Client: The target is an Asp23/Gls24 family envelope stress response protein from Chloroflexota: MNQPFGTVTIAPDVLSAIVSLTAQDVAGVARLGSVPGQQRVGSMLGSGTANADGVAIRVVDDSVSADCYLIAQPDVNLLDLGARVQSAVTEALNEMVGMPVSAVNVYIQDVEQNRG

The starting nanobody, numbered sequentially along its chain, is: QLQLVESGGGLVQPGGSLRLSCEASGSILSTYAVAWYRQAPGKQRELVAWIFTNGLAFYADSVKGRFTISRDNAKNTVYLQMNSLRPEDTAIYYCAAISFRSSFTEKHWGKGTPVTVSS

Computed backbone of the complex, before any changes:
Amino acid sequence: MNQPFGTVTIAPDVLSAIVSLTAQDVAGVARLGSVPGQQRVGSMLGSGTANADGVAIRVVDDSVSADCYLIAQPDVNLLDLGARVQSAVTEALNEMVGMPVSAVNVYIQDVEQNRG
Amino acid sequence: QLQLVESGGGLVQPGGSLRLSCEASGSILSTYAVAWYRQAPGKQRELVAWIFTNGLAFYADSVKGRFTISRDNAKNTVYLQMNSLRPEDTAIYYCAAISFRSSFTEKHWGKGTPVTVSS
């Protein structure tokens, strides 16, 4: 049977950890940035809000939407970096969790100084 | 060019252990996320374990607690320690290095190493 009865519920913390670790594995990402406002709320009960530095996760109807806030390395094509993060995060969520991904939004907040 | 060679597979009895190795050449494996996949006859290939570049790991529920993925960067090698093996673990095991250097995810696959668990 390819479709068991019941539901599978994935904790937002697991999703944010996967997204966070994957984004940091993308070449050209220097580090994660900051989610604007107070979305760094591992203590907030409601699902679908930020659970890790630089990542905000929303789950609606078993689909995952992720906002990724990044600091880029110098000398990186920023549009290309955004696309690579989108692809990586989508792949990781598909592979590890098996949930549909509705969106991966990438916000590059800054670029590190070239260290030369 | 990155090349991956798996080894360590074989025939083992239920309850036994094997350690698979994925040795890389042509590039530095520590800059890649690495995953082990397996494919049993008549089934789709499935993710077994994933190790991020920082060394943290994710495991499929079916193997959690029994399998451990690890890296040895000095040997340019990733391992899969498989304990408490069961007949359901019988499959060809593939190592994949996962690159996020292009606008799409690239996987560089090894050729696989067969594992058979039977009494």
């Amino acid at each position: 049977m390819n479709q068991p009865f019941g539901t599978v519920t994935i904790a937002p913390d697991v999703l944010s950890a996967i997204v966070s670790l994957t984004a940091q594995d993308v070449a050209g990402v220097a580090r994660l940035g900051s989610v604007p406002g107070q979305q760094r709320v591992g203590s907030m009960l409601g699902s679908g809000t930020a659970n890790a530095d630089g990542v905000a996760i929303r789950v609606v109807d078993d689909s995952v939407s992720a906002d990724c806030y990044l600091i880029a390395q110098p000398d990186v094509n920023l549009l290309d970096l955004g696309a690579r993060v989108q692809s990586a995060v989508t792949e990781a969520l598909n592979e590890m969790v098996g949930m549909p991904v509705s969106a991966v939004n990438v916000y590059i907040q800054d670029v590190e100084q070239n260290r030369g | 060019q990155l090349q991956l060679v798996e080894s360590g597979g074989g025939l083992v009895q239920p309850g036994g252990s094997l350690r698979l190795s994925c040795e890389a050449s042509g590039s530095i494996l520590s800059t890649y996320a690495v995953a082990w996949y397996r494919q049993a006859p008549g089934k789709q290939r499935e993710l077994v374990a994933w190790i991020f570049t920082n060394g943290l790991a994710f495991y499929a529920d079916s193997v959690k607690g029994r399998f451990t993925i690890s890296r040895d960067n000095a040997k340019n090698t990733v391992y899969l320690q498989m304990n408490s093996l069961r007949p359901e673990d019988t499959a060809i095991y593939y190592c994949a290095a996962i690159s996020f250097r292009s606008s799409f995810t690239e996987k560089h696959w090894g050729k696989g190493t067969p594992v058979t668990v039977s009494s």

Consultant: All structures and binding outcomes here are computed predictions, with no measurements behind them.

Client: What does F52Y do in the nanobody's CDR2?

Consultant: Predicted affinity decreases. Phe52 rests against the target's Leu21, Thr22, Asp25 and Met96. Tyrosine gains a hydrogen bond to Thr22 but loses Asp25 and Met96, and the binder's Phe100 loses its backbone hydrogen bond to target Arg84. The hydroxyl may suit this partly nonpolar patch poorly, and Phe52 stays.

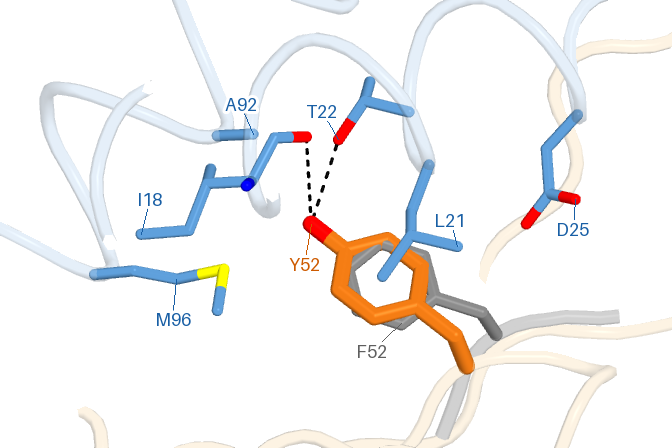
F52Y beside target Leu21, Thr22, Asp25 and Met96, with the old side chain gray, the new one orange and target residues blue. Each close-up shows one of several predicted models, with close polar atoms joined by dashes; the discussion ignores those that don't recur across predictions.

Client: How about K107Y in CDR3?

Consultant: It is predicted to boost binding. Lys107 forms salt bridges with the target's Glu91 and Glu95, whereas tyrosine hydrogen-bonds to Glu91 and lies against it. On this helix, ring packing may be worth more than charge pairs that compete with water. This design becomes the incumbent.

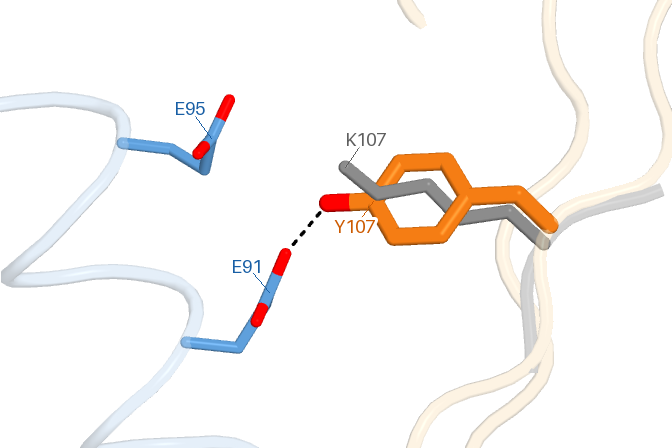
K107Y with target Glu91 and Glu95.

Client: And T105P, in the same loop?

Consultant: The substitution is predicted to stabilize the complex. Thr105 hydrogen-bonds to target Ser87 and touches Glu91, while proline simply packs against both. The binder's Ser103 picks up a backbone hydrogen bond to Ser87, though Phe100 loses contact with target Thr22. Proline's restricted backbone may hold the loop in a useful shape. Pro105 joins Tyr107 in the incumbent.

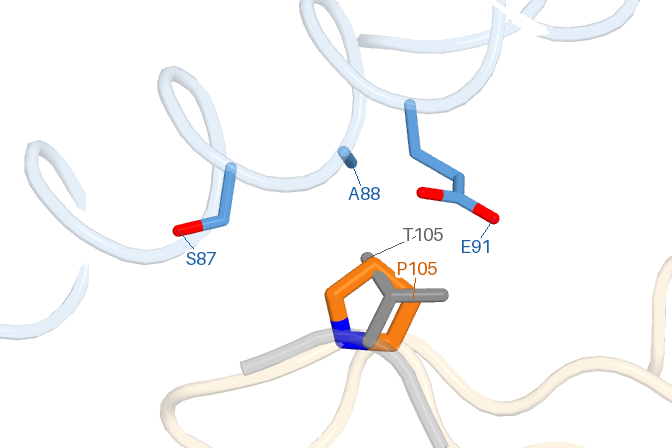
T105P with target Ser87, Ala88 and Glu91.

Client: What happens with P105R and Y107K together?

Consultant: Predicted affinity decreases sharply. The incumbent's proline and tyrosine cover target Ser87 and Glu91, but this design has no reliable binding pose from which to read new contacts. Positive charge near the target's glutamates is apparently not enough, although neither substitution can be blamed alone. Both are dropped.

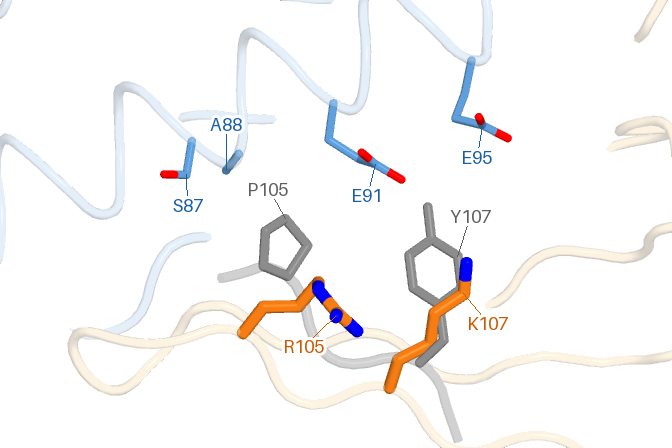
P105R and Y107K, laid onto the earlier design's pose, with target Ser87, Ala88, Glu91 and Glu95.

Client: What about F52T in CDR2 with R101E in CDR3?

Consultant: The pair is predicted to diminish binding greatly, so the incumbent stands. The nanobody can no longer be placed with confidence. Threonine removes the ring spanning target Leu21, Thr22, Asp25 and Met96, while Arg101 only grazes target Ala27 and Arg84. Lost packing is a plausible cause, but its effect cannot be separated from the charge reversal.

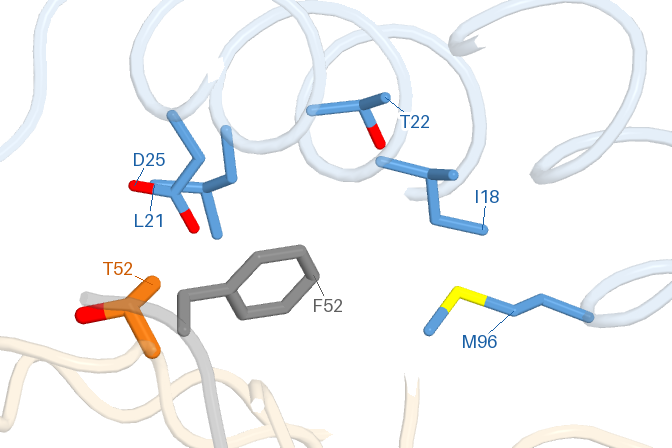
F52T with target Leu21, Thr22, Asp25 and Met96.

Client: How does F100L in CDR3 fare?

Consultant: It is predicted to destabilize the complex severely. Phe100 lies against the target's Asp25, Val26 and Ala88, with a backbone hydrogen bond to Arg84. With leucine, the pose is uncertain. Leucine is hydrophobic too, but may lack the broad, flat face needed to span those residues. It is not kept.

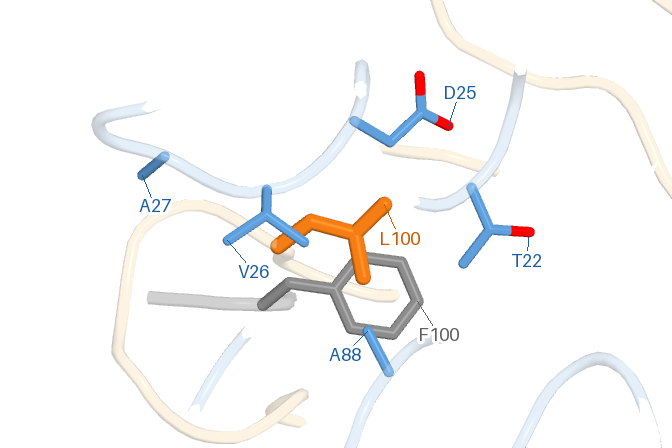
F100L, laid onto the earlier design's pose, with target Asp25, Val26 and Ala88.

Client: What does F52Y do on the present incumbent?

Consultant: Predicted affinity decreases again. This time tyrosine keeps all of phenylalanine's partners and adds the hydrogen bond to target Thr22, but the binder's Phe100 loses contact with target Asp25. Accommodating the hydroxyl may disturb neighboring packing. Phe52 remains.

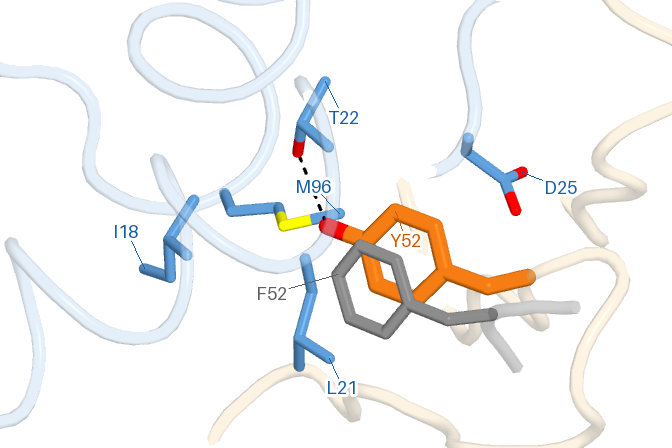
F52Y with target Ile18, Leu21, Thr22, Asp25 and Met96.

Client: And F100Y combined with R101A?

Consultant: Predicted affinity increases. Tyr100 preserves the packing against target Asp25, Val26 and Ala88 and the backbone hydrogen bond to Arg84. Ala101 brushes Arg84, as arginine does, and loses a faint contact with target Ala27. Such similar contacts do not explain the gain. Removing a positive charge near Arg84 could help, as could the added hydroxyl, but neither is isolated. Both substitutions enter the incumbent.

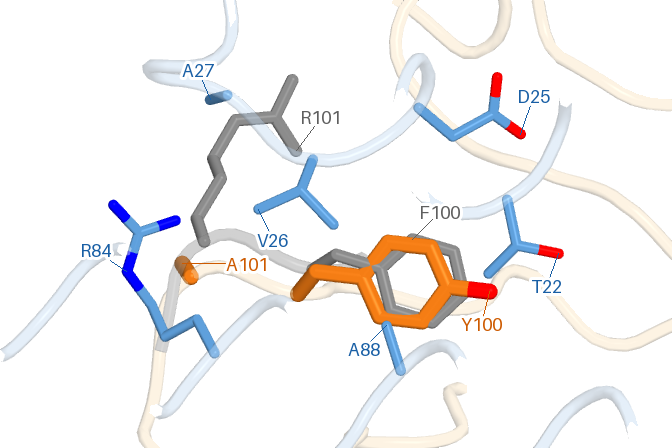
F100Y and R101A with target Asp25, Val26, Ala27, Arg84 and Ala88.

Client: Next door in CDR3, what about S102E?

Consultant: Predicted affinity is essentially unchanged. Serine and glutamate both make only glancing contact with target Arg84, and no salt bridge appears despite the opposite charges. The incumbent keeps Ser102.

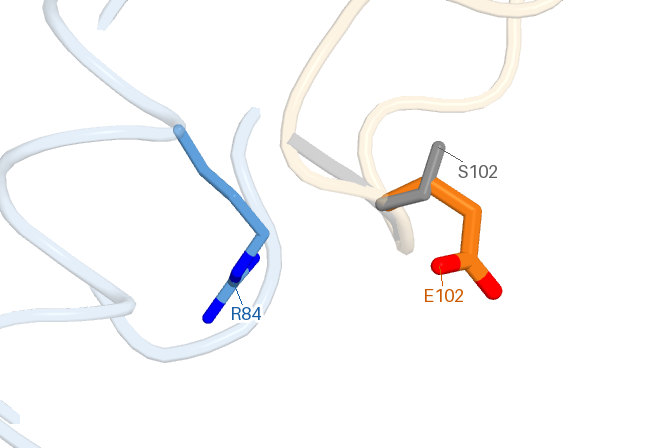
S102E with target Arg84.

Client: What comes of Y100I?

Consultant: Predicted affinity decreases steeply. The ring against target Asp25, Val26 and Ala88 is gone, and no dependable pose emerges. As with leucine, a branched aliphatic side chain seems a poor replacement for an aromatic one. Tyr100 stays.

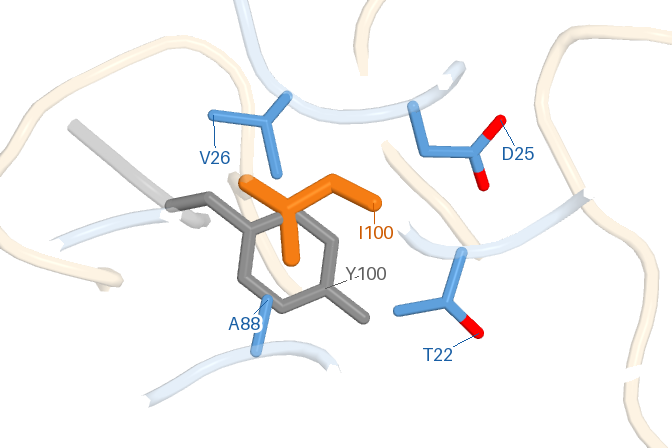
Y100I, laid onto the earlier design's pose, with target Thr22, Asp25, Val26 and Ala88.

Client: And Y100N?

Consultant: This too is predicted to diminish binding greatly, and it is dropped. Asparagine retains the backbone hydrogen bond to target Arg84 and contact with Val26, but loses Asp25 and Ala88. The binder's framework Tyr37 also stops packing against target Glu95. The backbone bond appears insufficient without the ring's coverage.

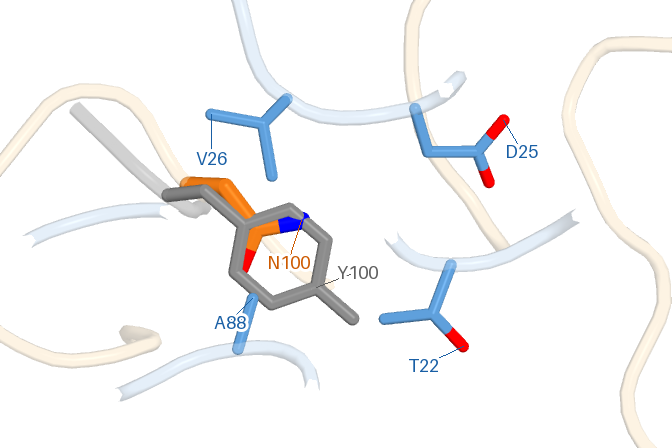
Y100N with target Thr22, Asp25, Val26 and Ala88.

Client: How does F104S in CDR3 compare?

Consultant: Predicted binding holds about level. Phenylalanine and serine each merely skim target Ser87, so this ring seems to contribute little to the interface. The incumbent retains Phe104.

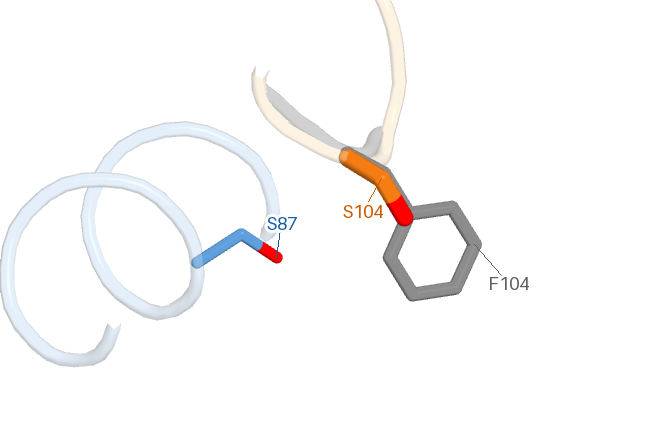
F104S with target Ser87.

Client: What about L56V in CDR2 together with Y107K?

Consultant: The complex is predicted to be about as stable as before. Valine keeps leucine's contact with target Leu21, while lysine trades tyrosine's hydrogen bond and packing at Glu91 for salt bridges to Glu91 and Glu95. Given the earlier gain from K107Y, valine may compensate, or the altered CDR3 may make tyrosine less important. The contacts do not settle it, and neither substitution is adopted.

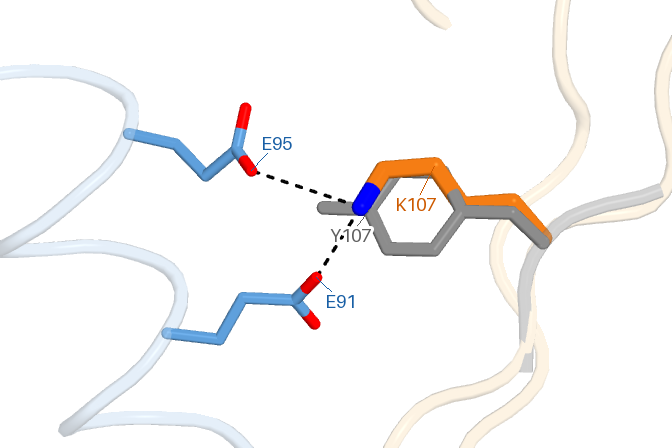
Y107K with target Glu91 and Glu95.

Client: What is the effect of F52L?

Consultant: It is predicted to destabilize the complex greatly. Phenylalanine reaches from target Leu21, Thr22 and Asp25 across to Met96, whereas the leucine design yields no trustworthy placement. Ring shape and size probably matter here beyond hydrophobicity alone, and Phe52 is retained.

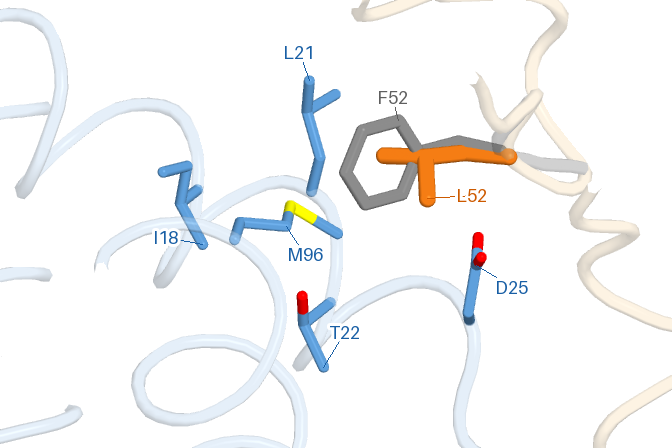
F52L, laid onto the earlier design's pose, with target Leu21, Thr22, Asp25 and Met96.

Client: And P105L?

Consultant: There is a large decrease in predicted affinity. Proline sits against target Ser87 and Glu91, while leucine keeps Glu91 but exchanges Ser87 for Ala88. That suggests proline's compact shape or backbone constraint counts for more than nonpolar bulk. Pro105 stays.

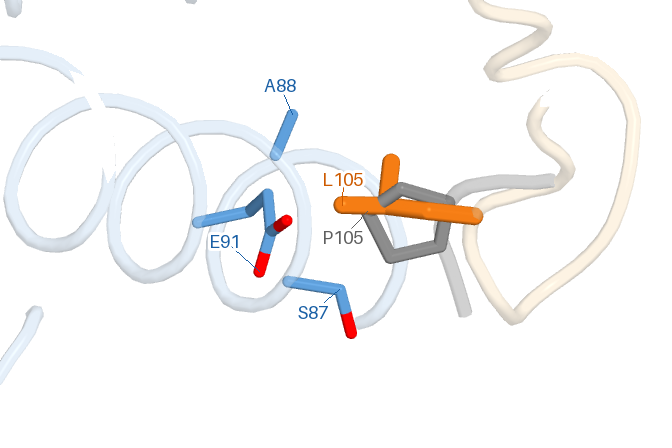
P105L with target Ser87, Ala88 and Glu91.

Client: What happens with F52Y and F58Y, both in CDR2?

Consultant: Together they are predicted to diminish binding. Tyr52 keeps phenylalanine's packing partners, with no hydrogen bond to target Thr22. Tyr58 still touches target Met96 and hydrogen-bonds to its backbone, but loses Phe58's contact with Ile18. Since F52Y is unfavorable by itself, the effect of F58Y remains unclear. Neither is carried forward.

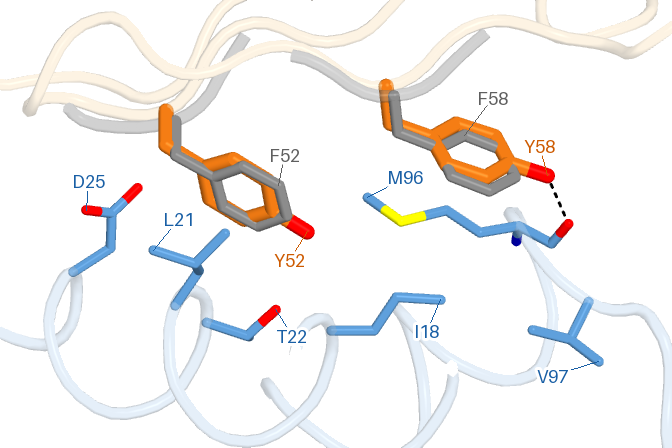
F52Y and F58Y with target Ile18, Leu21, Thr22, Asp25 and Met96.

Client: Which design is best overall?

Consultant: The incumbent carrying F100Y, R101A, T105P and K107Y, whose predicted affinity is far above that of the start and whose interface is confidently modelled: QLQLVESGGGLVQPGGSLRLSCEASGSILSTYAVAWYRQAPGKQRELVAWIFTNGLAFYADSVKGRFTISRDNAKNTVYLQMNSLRPEDTAIYYCAAISYASSFPEYHWGKGTPVTVSS

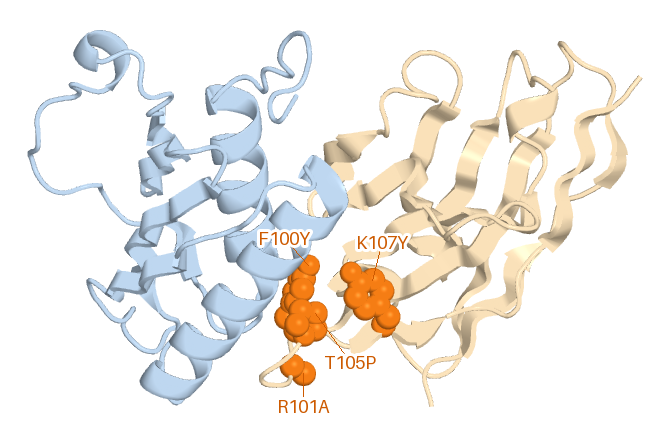
The whole final complex, with the target pale blue, the binder pale orange and side chains that differ from the start as orange spheres.

Client: So what does this target want from a binder?

Consultant: The predictions favor aromatic rings at binder positions 52 and 100: phenylalanine at 52 against target Leu21, Thr22, Asp25 and Met96, and tyrosine or phenylalanine at 100 against Asp25, Val26 and Ala88. They favor proline at 105 beside target Ser87 and Glu91 and, less decisively, tyrosine at 107 on Glu91. Alanine at 101 is supported only alongside Tyr100.

Around these, the binder's Leu47, Trp50 and Phe58 gather on target Met96, while its Thr53 and Tyr37 hydrogen-bond to target Asp25 and Glu95 respectively, though none of these binder positions is varied alone. Positions 102 and 104 appear tolerant.

The predictions argue against nonaromatic side chains at 52 or 100, tyrosine at 52 and leucine at 105. On this surface, they generally favor a close steric fit over an extra hydrogen bond or complementary charge.